A methionine in a short loop marks one end of the binding site on this target, the PTS sugar transporter subunit IIB from Lactobacillaceae. The structures and binding effects described here were all predicted by computation, and none was measured.

Target sequence: MIKVLFVCSQGMSSAIAEKALVDEAKKESVELDANAVSTQLVEKALDTNQYQVLLVAPQIKHRYPIMKQYADAHNIPAVQIEPMAYSPLGGKKLLKEVHDALK

Starting minibinder, 94 residues: NSIKDEVKEVVEGEDDPKKIMKAFARFIAIVVKERDEELAEFVVDQLLKAAKRFPNVKEDFLDAAEIVYEFVKEHIGDPKLAEELKRKIEKVAQ

Backbone model:
Amino acid sequence: MIKVLFVCSQGMSSAIAEKALVDEAKKESVELDANAVSTQLVEKALDTNQYQVLLVAPQIKHRYPIMKQYADAHNIPAVQIEPMAYSPLGGKKLLKEVHDALK
Amino acid sequence: NSIKDEVKEVVEGEDDPKKIMKAFARFIAIVVKERDEELAEFVVDQLLKAAKRFPNVKEDFLDAAEIVYEFVKEHIGDPKLAEELKRKIEKVAQ
């Protein structure tokens, strides 16, 4: 089971990318679970649950350095999502980025 | 019911902004699948109404509207509609 955590401004808009990623994982028979939190809650989420990848929304790319620090503290990769992947069409690209990050 | 009627029912009848956003994830997927410019504009208008209704979380509704704008610009390739959507988003973001 691959567990990913999205971080976005308020923890809600990632629902679009989450659906695209989960749908693609199901299509490819990859066991994947996605959750989302706001920037304010990401450190607590990483402290309380085990995730394998932190996915950072493009709208908060200016916060990526601090998001990466949180991910590094938990020994997981952080991925800056490209705008083109943060959409209903982005599932294949997101899943590839998740797989690549876990190599 | 038409998709527009469903969008209005969610925006007007649901009080939880997280549930509203989850419903919009589905509506945006329909816009993308059908490449429906009229529905795209309507969905953006309703996202912007939600942003005004829930000012404490308006950034997420604006971000969702940006996703539709980017799709219209990059995948439909309608620069006039894309420019209008961007203008509407920026006006609410002020």

The binder presented its second and fourth helices to the target. Its Pro17, Lys18, Met21, Val57 and Phe61 gathered around that methionine, Met12, while its Asp60 hydrogen-bonded to the target backbone from Gln10 to Ser13. Further along, binder Ala25, Ile28 and Ile67 met target Ile16, and binder Val32, Phe71 and His75 lay against target Leu89.

The first candidate carried M21D and D63S, and the modelled interface deteriorated. Binder Met21 had rested against target Met12 and Ser13, and binder Asp63 against Gln59. The variant could not be placed reliably, but a carboxylate beside a greasy methionine was a plausible liability. The starting design was kept.

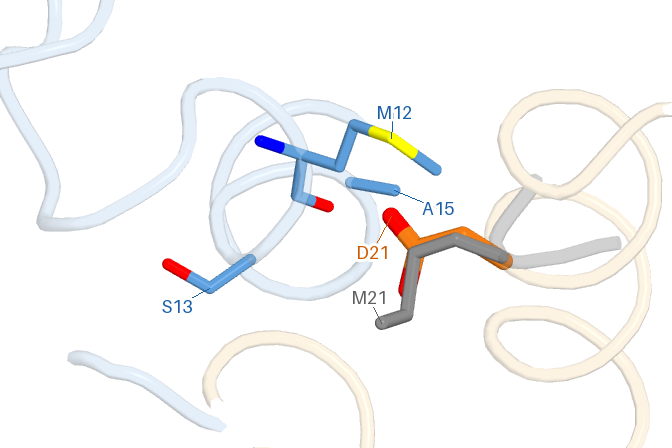
M21D beside target Met12, Ser13 and Ala15, with the old side chain in gray, the new one in orange and target residues in blue. Throughout, dashed lines are the polar contacts of just the one model drawn; some don't hold up in repeat predictions, and the text doesn't count them.

With A25V and A29E, both in the second helix, the modelled interface improved greatly. Valine kept alanine's contacts with target Ala15 and Ile16 and also reached Lys19. Where Ala29 had only grazed target Lys19 and Pro88, glutamate packed against both and formed a salt bridge with the lysine, despite the nearby negative charge of target Asp23. Fuller packing and charge pairing may both have helped, and this became the best design so far.

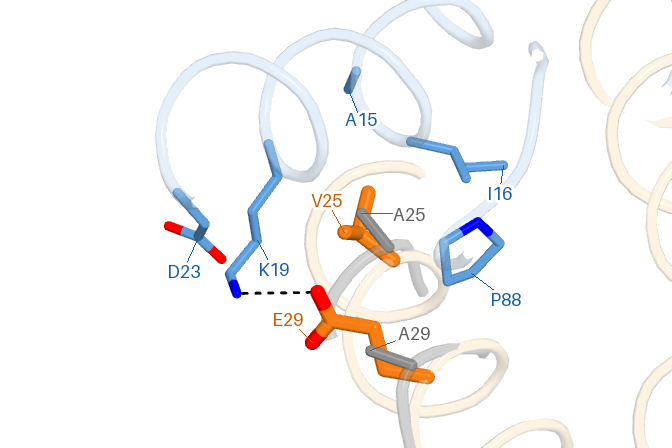
A25V and A29E with target Ala15, Ile16, Lys19, Asp23 and Pro88.

Next came D60S and F61V, which made the modelled interface deteriorate sharply. They removed the carboxylate that bonded to the target's Gln10 to Ser13 backbone and the aromatic ring that lay against its Met12. No dependable pose emerged, so I could not tell which loss mattered more.

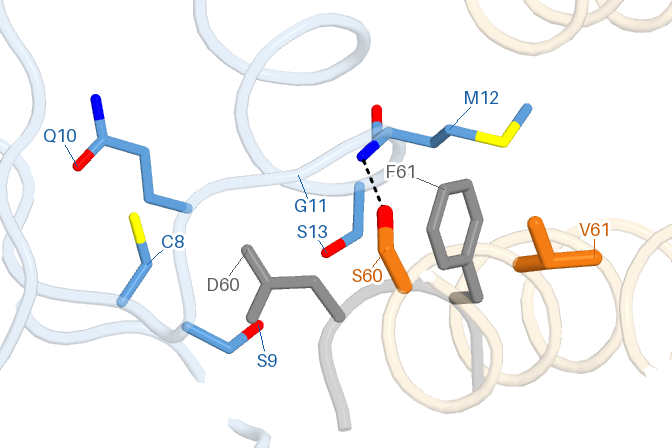
D60S and F61V at the target segment from Cys8 to Ser13.

Pairing V32W with D63L brought a large deterioration, and no clear binding mode. In the best design so far, Val32 sat against target Pro88 and Leu89, while Asp63 touched target Gln59 and hydrogen-bonded to Ser9. Tryptophan may have been too bulky, and a leucine side chain cannot make that hydrogen bond.

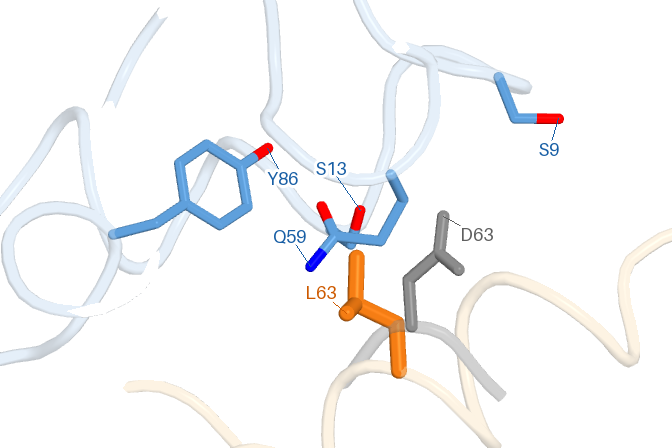
D63L among target Ser9, Ser13, Gln59 and Tyr86.

Under I28Y and D60N, the modelled interface deteriorated severely. Binder Ile28 had fitted against target Ile16 and Pro88, where a long phenolic ring might have lacked room. Asparagine kept the shape of binder Asp60 without its charge. With the placement uncertain, neither replacement could be singled out.

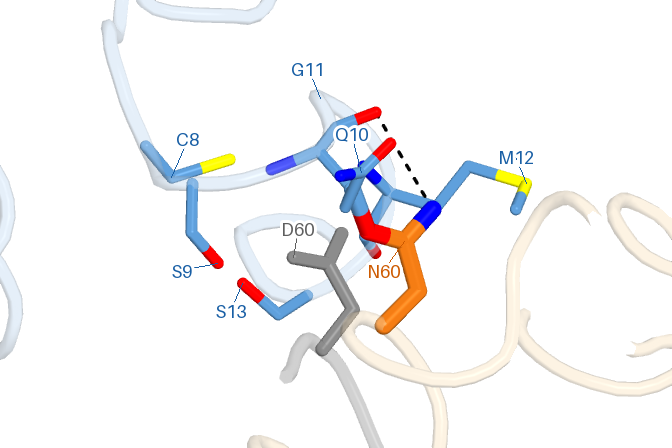
D60N next to target Cys8 through Ser13.

The candidate with V25L and V32M showed a steep deterioration of the modelled interface. Leu25 still touched target Ala15 and Ile16 but no longer Lys19, and binder Glu29 lost its salt bridge to that lysine. Met32 added target Ser87 to its neighbours, and binder Glu70 reached Pro83. The longer side chains may have shifted the helix, gaining contacts elsewhere at the expense of Lys19.

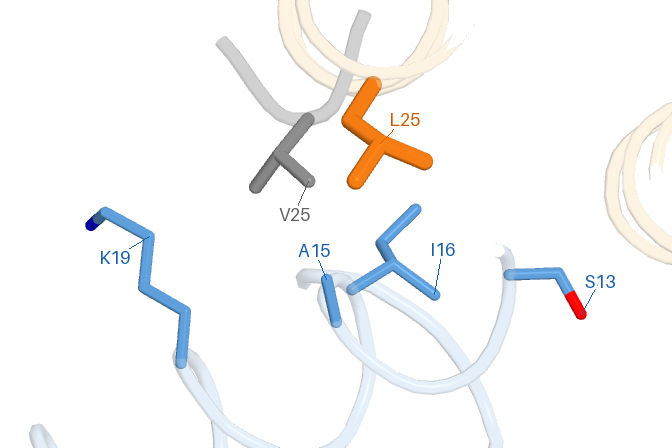
V25L facing target Ser13, Ala15, Ile16 and Lys19.

When V25Q was combined with I67M, the modelled interface deteriorated heavily, leaving no trustworthy pose. Glutamine put a polar amide where valine had met target Ala15, Ile16 and Lys19. Methionine replaced a branched side chain seated against target Ile16, Tyr86 and Ser87. Both are longer and more flexible, which perhaps suited this central patch poorly.

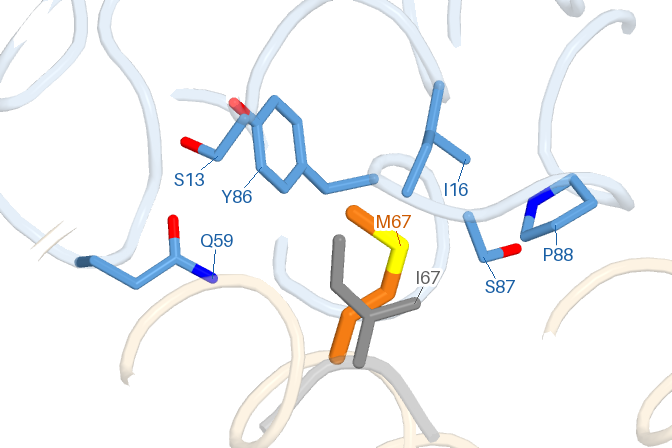
I67M with target Ile16, Tyr86, Ser87 and their neighbours.

V25A and E66P together caused a major deterioration, and the binder's position became uncertain. Returning to alanine removed the methyl groups with which Val25 had reached target Lys19. Binder Glu66 had no consistent target contact, but proline tends to break a helix, so this was no clean test of the valine.

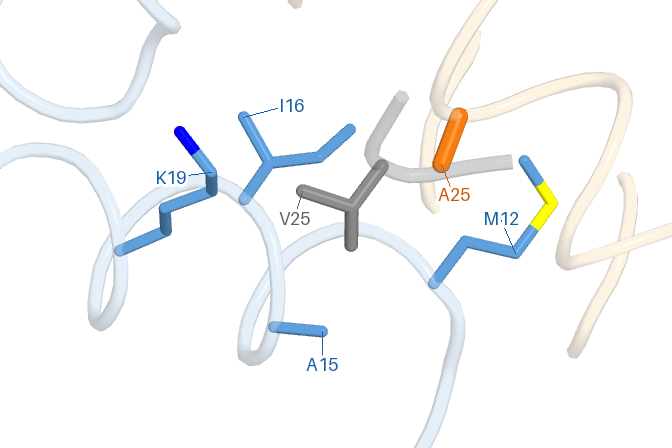
V25A near target Met12, Ala15, Ile16 and Lys19.

With E29A and V32L, the modelled interface deteriorated. Ala29 touched target Pro88 but gave up the packing and salt bridge with Lys19, while Leu32 kept target Leu89 and lost Pro88. Binder Ile28, Glu74 and His75 also parted from target Ile16, Met84 and Leu89, respectively. This was consistent with a useful salt bridge, although the leucine could also have loosened the fit.

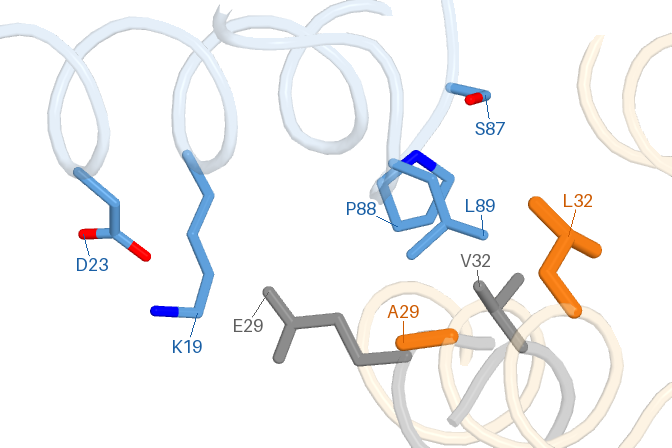
E29A and V32L alongside target Lys19, Asp23, Ser87, Pro88 and Leu89.

Another candidate joined E29Q to A64G, and the modelled interface deteriorated greatly. Glutamine lacked the charge that had paired with target Lys19. Binder Ala64 had only brushed target Ser13 and Ile16, but glycine there may have weakened the fourth helix. There was no reliable complex in which to check either idea.

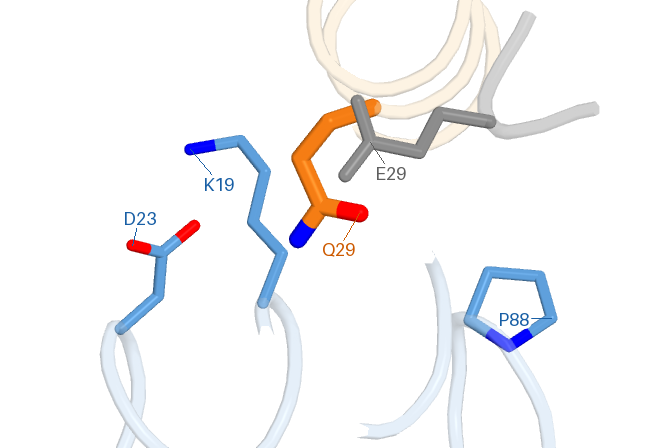
E29Q with target Lys19, Asp23 and Pro88.

D60K with H75I led to a sharp deterioration and no settled pose. Lysine brought a long, positively charged side chain to a target loop whose backbone had accommodated a carboxylate, probably a poor match. Isoleucine meanwhile replaced the histidine ring beside target Leu89 and may have contributed.

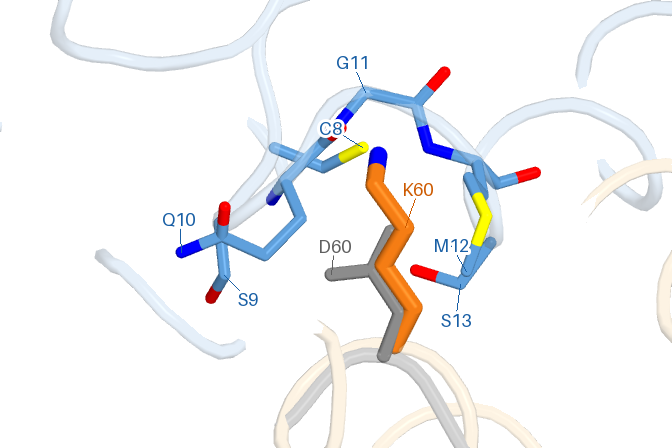
D60K, laid onto the earlier design's pose, beside target Cys8 through Ser13.

After V25R and E74Q, the modelled interface deteriorated by a wide margin. Arg25 touched target Ile16 and Lys19 but lost Ala15, whereas Gln74 stayed against target Met84 as the glutamate had. Binder Ile28 also left target Ile16, and binder Val57 left Gln10. I suspected the bulky positive arginine beside a lysine, though it was not tested alone.

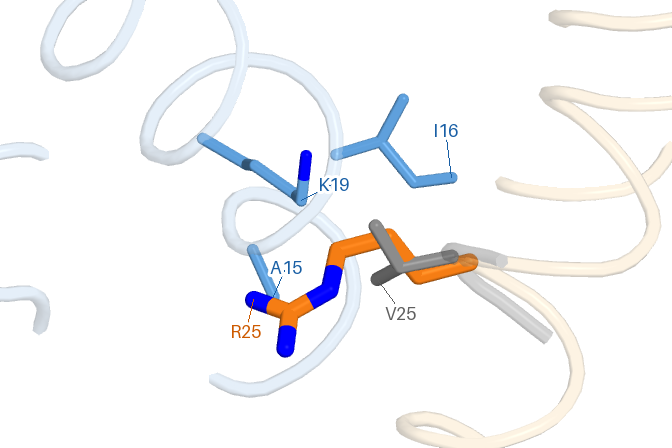
V25R opposite target Ala15, Ile16 and Lys19.

K18R and D60E left the modelled interface essentially unchanged. Arg18 kept the contact with target Met12 and added a hydrogen bond to the Gln10 backbone. Glu60 bonded to the backbone of target Ser9, Gln10, Gly11 and Ser13, and to the Ser13 side chain, while giving up the bond to Met12. The rearranged network brought no evident advantage, and neither replacement was kept.

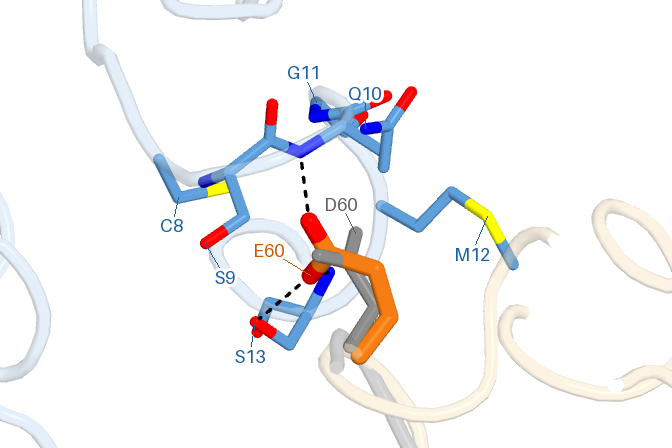
D60E against the target stretch from Cys8 to Ser13.

I28H and D60G came next, and the modelled interface improved greatly. His28 held on to target Ile16 but lost Pro88. Gly60 made none of aspartate's hydrogen bonds and merely skimmed the target loop, and binder Lys18 left Met12. In exchange, binder Asp63 gained a backbone hydrogen bond with target Gln59, and binder Glu70 reached Pro83.

These contacts did not readily explain so large a gain. Burying a carboxylate means stripping away its water, so Asp60's bonds may have been worth less than they looked, or the pair may have let the binder settle differently. Both replacements joined Val25 and Glu29 in the best design so far.

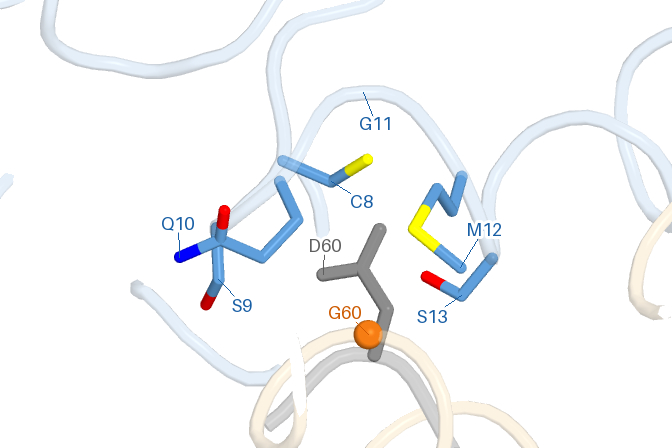
D60G beside target Cys8, Ser9, Gln10, Gly11, Met12 and Ser13.

On that background, E70Y and H75Y improved the modelled interface. Tyr70 lay against target Pro83, as the glutamate had, and Tyr75 retained target Leu89 but not the histidine's contact with Met84. Binder Glu66 now touched target Gln59, while binder Asp63 lost its backbone bond there. Broad aromatic rings probably suited the nonpolar proline and leucine, and both tyrosines were carried forward.

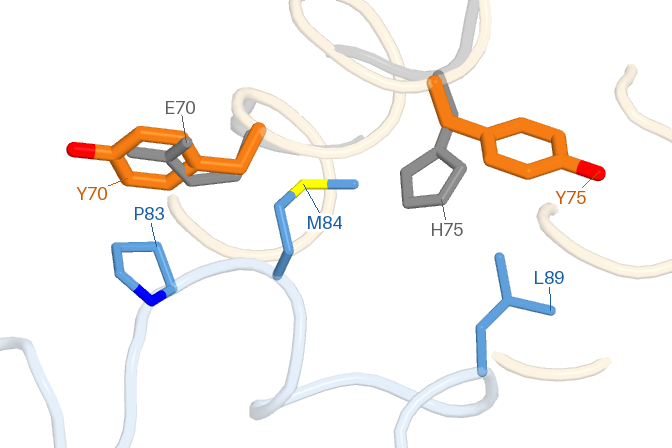
E70Y and H75Y with target Pro83, Met84 and Leu89.

The combination of E29K and A64L made the modelled interface deteriorate severely, with no convincing placement. Lysine turned the attraction to target Lys19 into a likely repulsion, even with target Asp23 nearby as a possible partner. Leucine may also have crowded the space that alanine occupied near target Ser13 and Ile16.

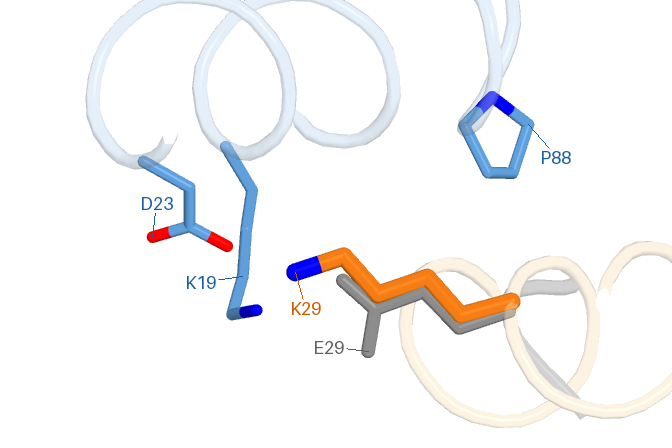
E29K, superposed on the earlier design's pose, with target Lys19, Asp23 and Pro88.

For the candidate bearing I67L and F71L, the modelled interface deteriorated. The partners stayed the same: target Ile16, Tyr86 and Ser87 for Leu67, and target Leu89 for Leu71. Binder His28 gained target Pro88, and at target Gln59 the binder regained its Asp63 backbone bond but lost its Glu66 contact. None of this clearly explained the result, though the leucines may have fitted less snugly.

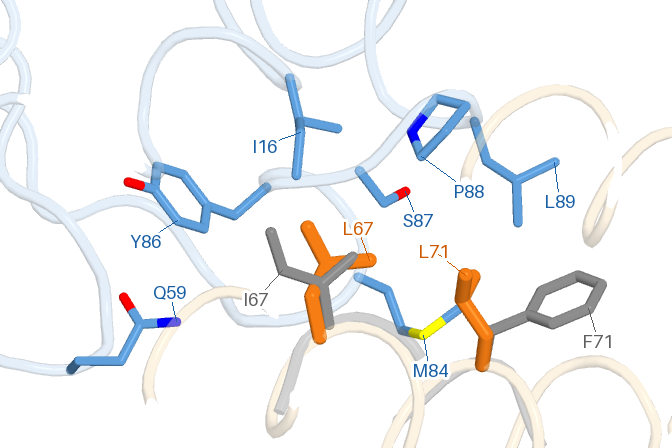
I67L and F71L amid target residues including Ile16, Tyr86, Ser87 and Leu89.

With H28N and I67F, the modelled interface deteriorated steeply, and the binder could not be positioned with confidence. Both original side chains had touched target Ile16. Asparagine offered it less surface, while phenylalanine may have been too large for the space beside target Tyr86 and Ser87.

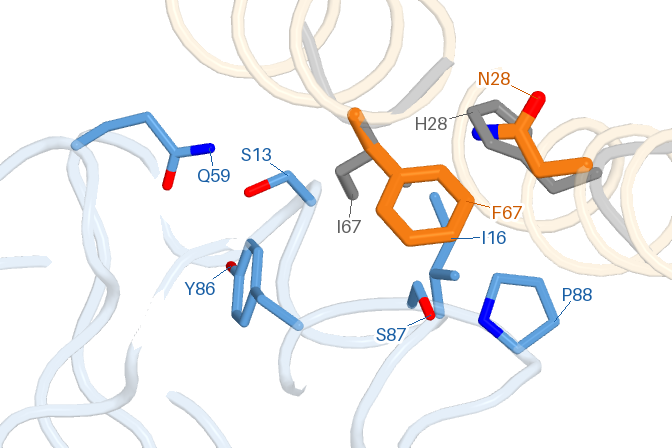
H28N and I67F, overlaid on the earlier design's pose, near target Ile16, Tyr86, Ser87 and Pro88.

The best design overall therefore carried A25V, I28H, A29E, D60G, E70Y and H75Y. Its interface was confidently modelled and greatly improved over the start.

Final sequence: NSIKDEVKEVVEGEDDPKKIMKAFVRFHEIVVKERDEELAEFVVDQLLKAAKRFPNVKEGFLDAAEIVYYFVKEYIGDPKLAEELKRKIEKVAQ

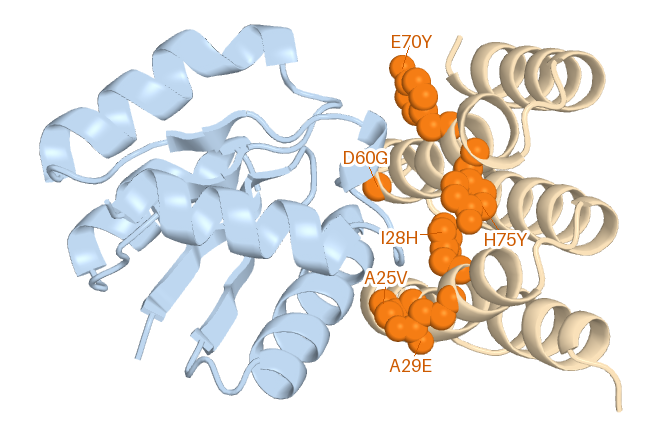
The whole final complex, with the target in pale blue, the binder in pale orange and side chains that differ from the start as orange spheres.

Taken together, the predictions favored a closely fitted, mostly nonpolar binder face with a few polar anchors. Binder Met21, Val57 and Phe61 covered target Met12. Around target Ile16, the preferred set was a compact valine at binder position 25, histidine at 28 and a branched isoleucine at 67. Binder Val32 met target Pro88 and Leu89, while aromatic rings served at 70 against target Pro83 and at 71 and 75 against Leu89. An acid at binder position 29 paired with target Lys19, and binder Asp63 hydrogen-bonded to target Ser9. Position 60 needed no side chain when accompanied by His28.

The predictions disfavored candidates with longer side chains at binder positions 25 or 32, a neutral or positive residue at 29, a charge at 21, smaller residues in place of the phenylalanines, or substitutes for Asp63, Ala64 or Ile67. The same held for tyrosine or asparagine at 28, for serine, asparagine or lysine at 60, and for proline at 66. Because every replacement came with a partner, each of these single-position preferences remained an inference.